Designing a minibinder against nucleoredoxin-like protein 2

The surface this binder covers, on nucleoredoxin-like protein 2 from Bolinopsis microptera, is made mostly of loops, with contributions from helices and a strand. It combines aromatic rings and a run of valines and isoleucine with side chains of both charges.

The target sequence is: MVTGTQTTHVLFAESEKFYFLGQSGQQVSPDALLGKVICLLYGAAWSPPFLEFLSLFKRFYSELESDHAPLQVIYVSFDRTREEMRELASHFPTSWVSLPHSSSLINYLKLKHSVVVIPRLVVVKDNGELITDKGVRDVRKRVKRCFTSWYNAAKLIPVSQGTETNPVNQGAALNPNS

The starting minibinder, 71 residues long, is: MSKSRKQALKLVKEILLKAGASEKDVKKFMKELIKLGEKEDYKKQAKLVMKYDKKYGSGLYSSPDAFFYYQ

Co-folded model of the target and the binder:
């Protein structure tokens, strides 16, 4: 796999190496984003509306994760200190990652996606192209069905994997019959 | 539903008044802010917030006090 750097490069517009922090503080490569729908979760521990949404979003994610949905959440923190960010992130699902608190990408993404209020959930392809900037509304209204819409938009690039291109179980993540 | 939104809007109003904005300007800003939020026009809402923050030096966009709205 030699093409992963281009997808993360376009999304973050930096030529330098960067990394994410895993739920336990471990370094995670941007290659982990390849082939996934990317959820940029803008929030902070000091925001009650964000904490309320975070609780809902964790339940939403739990069902998708159990179906192995190709979704990666990246926490983009507006916490005042690294310690506040790390404390909140220690309660995230283990598959989520965060930008380091000191990362210049936080301000870059804030400006790129016009973030002036939180919570925000901006959904992008693994190459950084916008799927929707109304992810909070989508999660609140559609629960698991909104992932199907996001995934289909992410597959605007030709995919010839046959009928097994639906990487989640037919019942949970893509439960259209609910 | 609107309890935390009402608190956030009250804080925004107080920040602008403290920074020296007239009551007329604050009323105009608040009306437009709410309208753009209801339309989910995040680009225009961000431009509005940044414009007033720059005009008054209020710290609205970068304030350590939370500034947020329900979406």

All structures and binding outcomes here are computational estimates, and none has been measured. Each candidate adds mutations to the working design, the best one so far, and is compared with it. Mutations always refer to the binder.

Q: What happens with Y61F/Q71E, two mutations in the loop that ends the binder?

A: The pair is predicted to be beneficial and gives the new working design. The starting binder has no reliable placement on the target. Now its Phe61 makes a backbone hydrogen bond to target Lys110 and rests against Lys110, Leu111 and Val116, while its Glu71 forms a salt bridge with target Arg140. Dropping a hydroxyl may suit those largely nonpolar surroundings, and a carboxylate complements arginine, but neither mutation is tested alone.

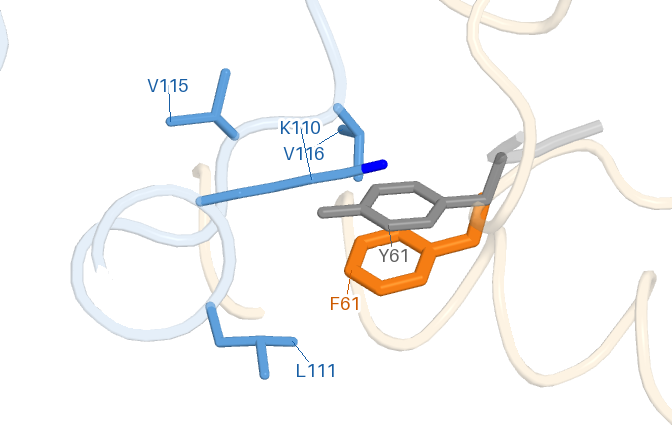
Y61F, with the old side chain in gray, the new one in orange, and target Lys110, Leu111, Val115 and Val116 in blue. In every panel, a dashed line is a polar contact in that particular model; a bond that most other predictions lack is treated as absent in the text.

Q: How does F67I fare, trading a ring for a branched side chain in the same loop?

A: It is predicted to be deleterious and is not kept. Binder Phe67 lies against target Trp46, Phe78, Lys110 and Ile118, whereas the isoleucine version cannot be placed with confidence. Both residues are hydrophobic, so the ring's size or flatness may be what matters.

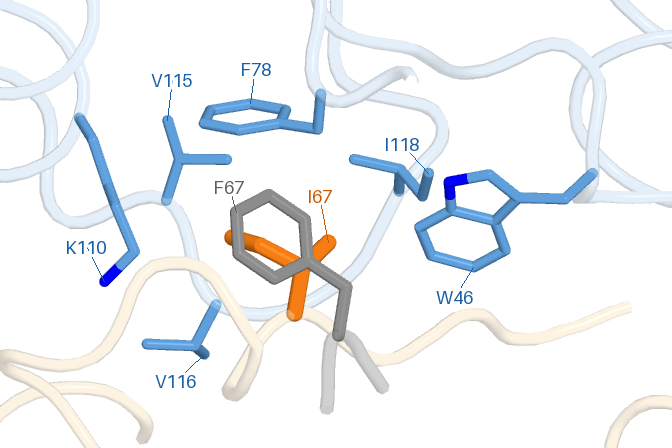
F67I beside target Trp46, Phe78, Lys110 and Ile118.

Q: What does L11N do, putting a polar amide into the first helix?

A: It is predicted to be neutral, so the working design stands. Neither residue keeps a contact with the target. Elsewhere, binder Glu40 stops packing against target Arg137, at no clear overall cost.

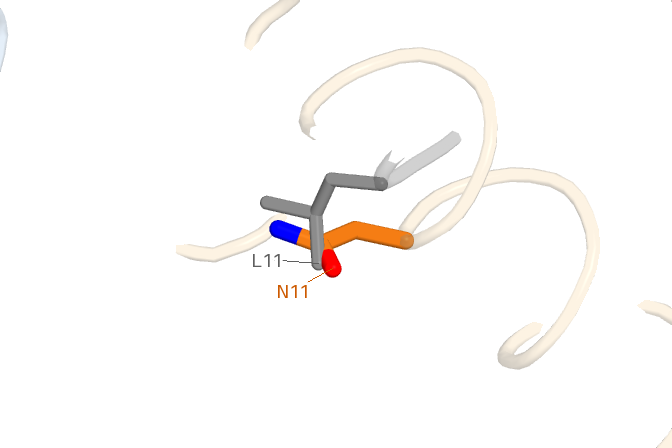
L11N, with no target residue near enough to draw.

Q: And M30Q, in the second helix?

A: This mutation is predicted to be beneficial and is carried forward. Glutamine is about as long as methionine and more polar, but neither engages the target consistently, so the contacts do not explain the gain.

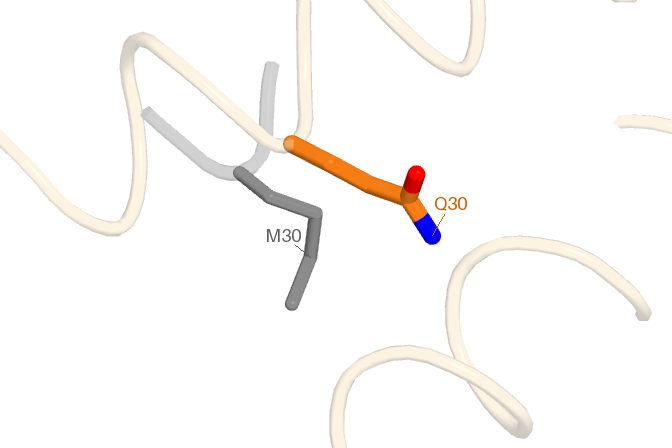
M30Q, with no target residue in drawing range.

Q: What follows from Q45M/Y69M, which puts methionines in the third helix and the terminal loop?

A: Together they are predicted to be beneficial, and both join the working design. Binder Met45 leans on target Val116 as the glutamine does, perhaps offering a better nonpolar match. Binder Tyr69 hydrogen-bonds to the backbone of target Trp46 and lies against Pro48 and Pro49, whereas Met69 only grazes target Ile118. Binder Val49 also loses contact with target Val116. The gain comes despite these losses and cannot be assigned to either mutation.

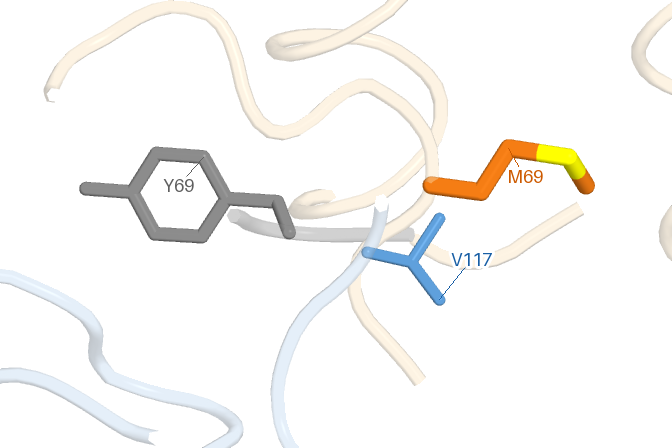
Y69M near target Val117, with the old binder overlaid on the new pose.

Q: How does F67I behave in this new background?

A: It is again predicted to be deleterious, and phenylalanine stays. Here binder Phe67 rests on target Val116, while Ile67 reaches target Phe78, Lys110, Val117 and Ile118. Binder Phe68 gains a hydrogen bond from its backbone to that of target Ile118, and binder Met69 meets target Ser47. The added contacts do not account for the decline, a reminder that touching more need not mean fitting better.

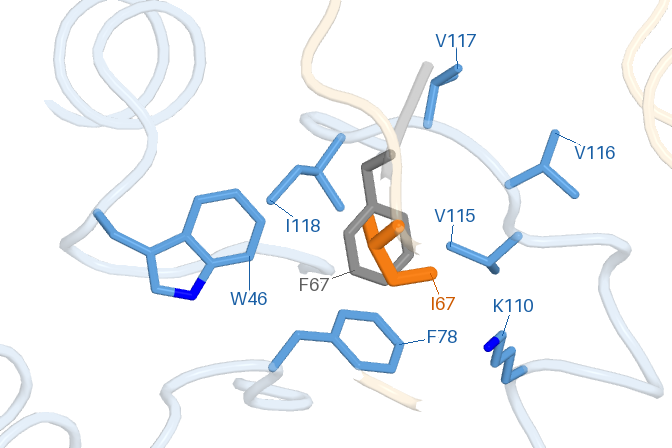
F67I among target Phe78, Lys110, Val116, Val117 and Ile118.

Q: What if R5E reverses a charge in the first helix?

A: The reversal is predicted to be deleterious and is dropped. Neither side chain has a lasting partner on the target. Longer-range electrostatics could be involved, but the only contact gained, between binder Phe67 and target Val115, offers no explanation.

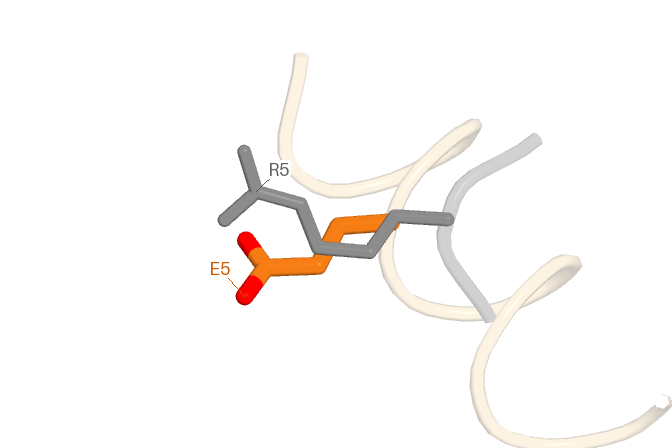
R5E, with no target residue close enough to show.

Q: What comes of M50F, which brings an aromatic ring into the third helix?

A: It is predicted to be strongly deleterious, so methionine remains. Binder Met50 only brushes target Leu111, and Phe50 presses against it more fully. That contact alone does not explain the result. Possibly this position accommodates a slim, flexible chain better than a rigid ring.

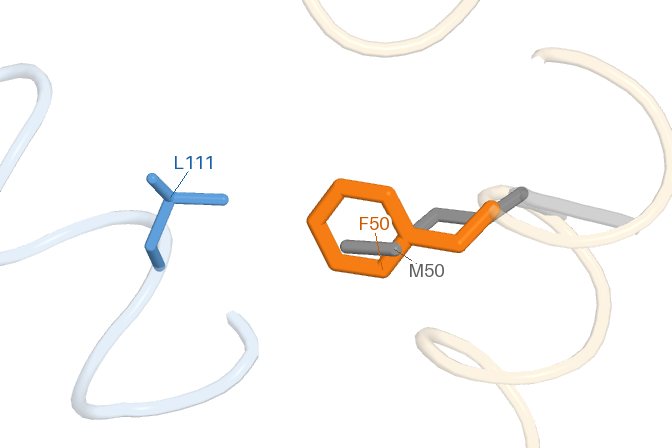
M50F next to target Leu111.

Q: What about M50F/S58T, pairing that ring with a threonine in the loop?

A: This candidate is also predicted to be strongly deleterious, and neither mutation is kept. Phe50 again turns a light touch on target Leu111 into packing, while binder position 58 has no stable contact as serine or threonine. Given its result alone, M50F is the likely cause.

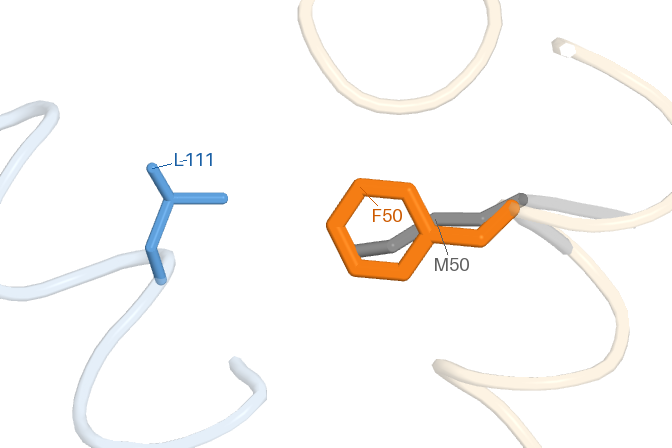
M50F from the M50F/S58T candidate, beside target Leu111.

Q: How does the design respond to Y42D in the third helix?

A: The mutation is predicted to be strongly deleterious and is set aside. Binder Tyr42 lies against target Val117 and Arg120, and with aspartate the binder has no dependable placement. A tyrosine ring offers a broad face to both valine and arginine. Aspartate could in principle attract the arginine, but is probably too short and polar to replace that surface.

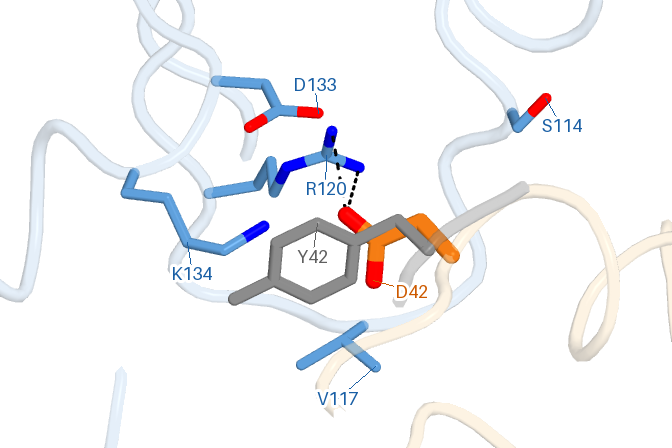
Y42D with target Val117, Arg120, Asp133 and Lys134.

Q: What is the effect of E40K, a charge reversal in the loop before the third helix?

A: It is predicted to be strongly deleterious, and glutamate is retained. Binder Glu40 nestles against target Lys134 and Arg137, forming a salt bridge with the latter. With lysine, the binding pose becomes uncertain, plausibly because an attraction gives way to repulsion from these positive neighbours.

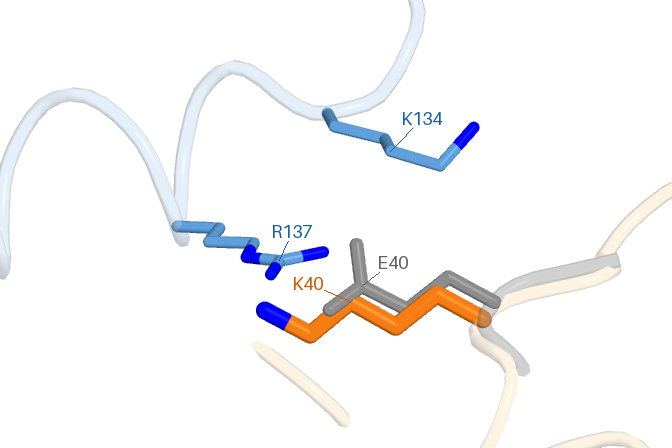
E40K near target Lys134 and Arg137, with the candidate overlaid on the earlier design's pose.

Q: What does M50F/F67I do, adding a ring to the third helix while removing one from the loop?

A: The combination is predicted to be strongly deleterious and is discarded. Binder position 50 loses its faint contact with target Leu111. Position 67 goes from touching target Val116 to also meeting Trp46, Phe78, Lys110, Val117 and Ile118. Binder Ser63 and Phe68 gain backbone hydrogen bonds to target Lys110 and Ile118 respectively, and binder Met69 reaches target Ser47. These gains leave the outcome unexplained, though it agrees with each mutation's result alone.

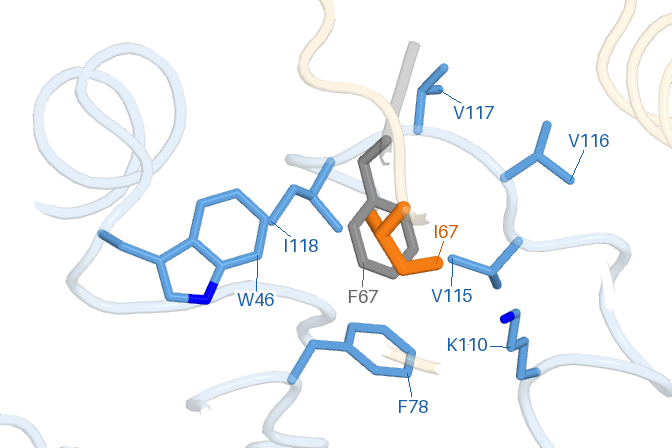
F67I from the M50F/F67I candidate, with target Trp46, Phe78, Lys110 and Val115 through Ile118.

Q: How does Y70S fare, near the end of the chain?

A: It is predicted to be deleterious, so tyrosine stays. Binder Tyr70 only skims target Ile118, and serine makes similarly marginal contacts with target Val117, Ile118 and Pro119. Binder Glu40 loses its packing against target Arg137, but that also happens in the neutral L11N candidate, so the cause is unclear.

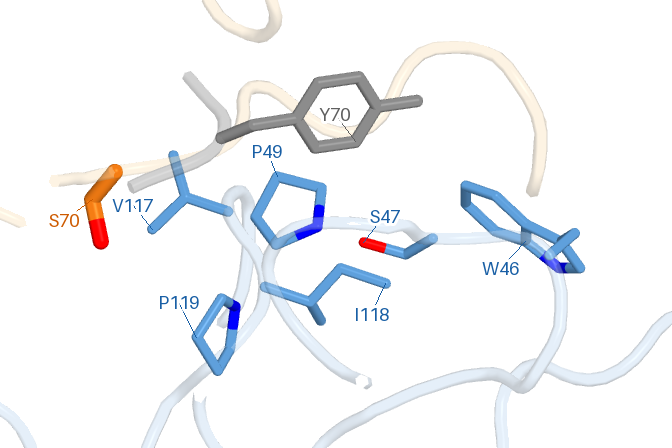
Y70S with target Trp46, Val117, Ile118 and Pro119.

Q: What happens when G59N gives a loop glycine a side chain?

A: The change is predicted to be beneficial and enters the working design. Neither residue holds a contact with the target. Asparagine allows less backbone freedom and might steady the loop leading to binder Phe61, although the contacts cannot show this.

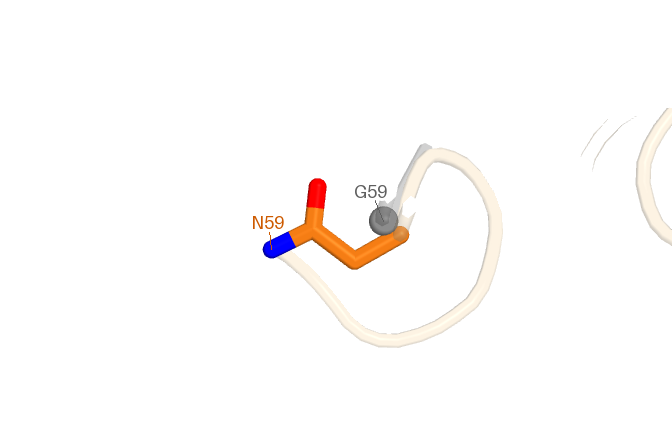
G59N, with no target residue near enough to appear.

Q: What results from Y42Q/A46E, both in the third helix?

A: The pair is predicted to be strongly deleterious and is not adopted. In the working design, Tyr42 meets target Val117 and Arg120, and Ala46 sits against target Ser114. The candidate cannot be positioned reliably. Losing the ring, crowding a charged side chain into alanine's space, or both could be responsible.

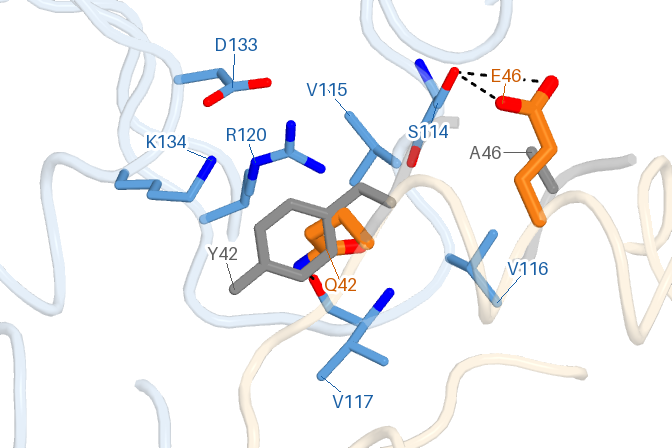
Y42Q/A46E facing target Ser114, Val117 and Arg120.

Q: And Y42L, with a nonpolar side chain at that helix position?

A: Leucine too is predicted to be strongly deleterious, leaving the working design unchanged. The tyrosine's packing against target Val117 and Arg120 gives way to an uncertain pose. Since acidic and aliphatic replacements both fare badly, the site seems to favor something particular to tyrosine, such as its reach, ring or hydroxyl.

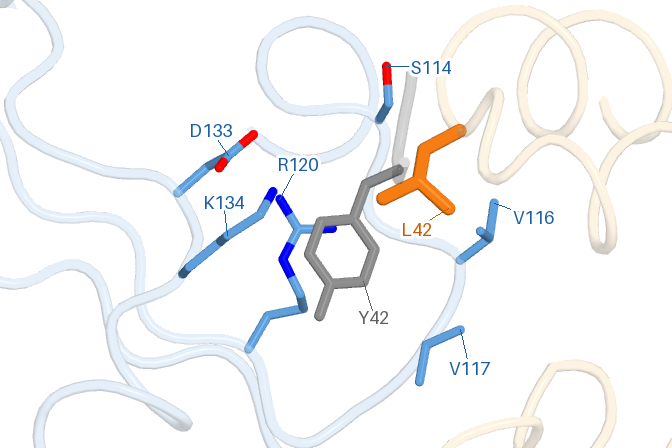
Y42L beside target Val117, Arg120 and Asp133.

Q: What does L11N do in the first helix of the present working design?

A: This time it is predicted to be beneficial, and it is kept. Neither leucine nor asparagine has a persistent target contact, so the interface gives no direct reason. The binder has acquired M30Q, Q45M/Y69M and G59N since the neutral result, which suggests that the effect depends on background.

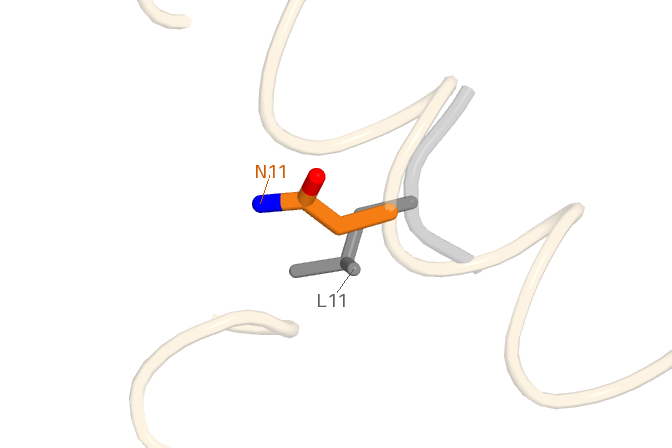
L11N in the later background, with no target residue close enough to draw.

The best design overall carries L11N/M30Q/Q45M/G59N/Y61F/Y69M/Q71E. It is predicted to be far better than the start and has a confidently modelled interface.

Its sequence is: MSKSRKQALKNVKEILLKAGASEKDVKKFQKELIKLGEKEDYKKMAKLVMKYDKKYGSNLFSSPDAFFMYE

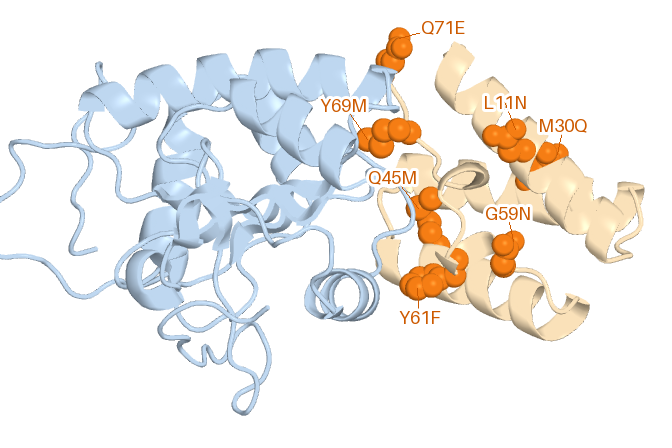
The whole final complex, with the target in pale blue, the binder in pale orange and side chains that differ from the start as orange spheres.

What, then, does this target want from a binder? In and just before the binder's third helix, the predictions favor acidic Glu40 beside target Lys134 and Arg137, and aromatic Tyr42 against target Val117, Arg120 and Asp133. The preferred design continues with flexible, nonpolar Met45 and Met50 on target Val116 and Leu111 respectively, and small Ala46 on target Ser114, though positions 45 and 46 are never tested alone.

In the binder's terminal loop, the predictions favor rings: Phe61 against target Lys110, Leu111 and Val116, with a backbone hydrogen bond to Lys110, and Phe67 against target Trp46, Phe78, Lys110 and Ile118. The final model adds untested contacts from binder Pro64 to target Trp46 and binder Phe68 to target Val117, plus a salt bridge from binder Asp65 to target Arg80. Binder Ser4, Met69 and Glu71 gather on target Pro49. Glu71 now lies near the like charge of target Glu52, so its earlier salt bridge should not be relied on.

The predictions argue against a positive charge at binder position 40, replacing Tyr42, a phenylalanine at 50, isoleucine at 67, serine at 70 and glutamate at 5. Away from the interface, they favor polar amides at binder positions 30 and 59 and, in the later background, at 11.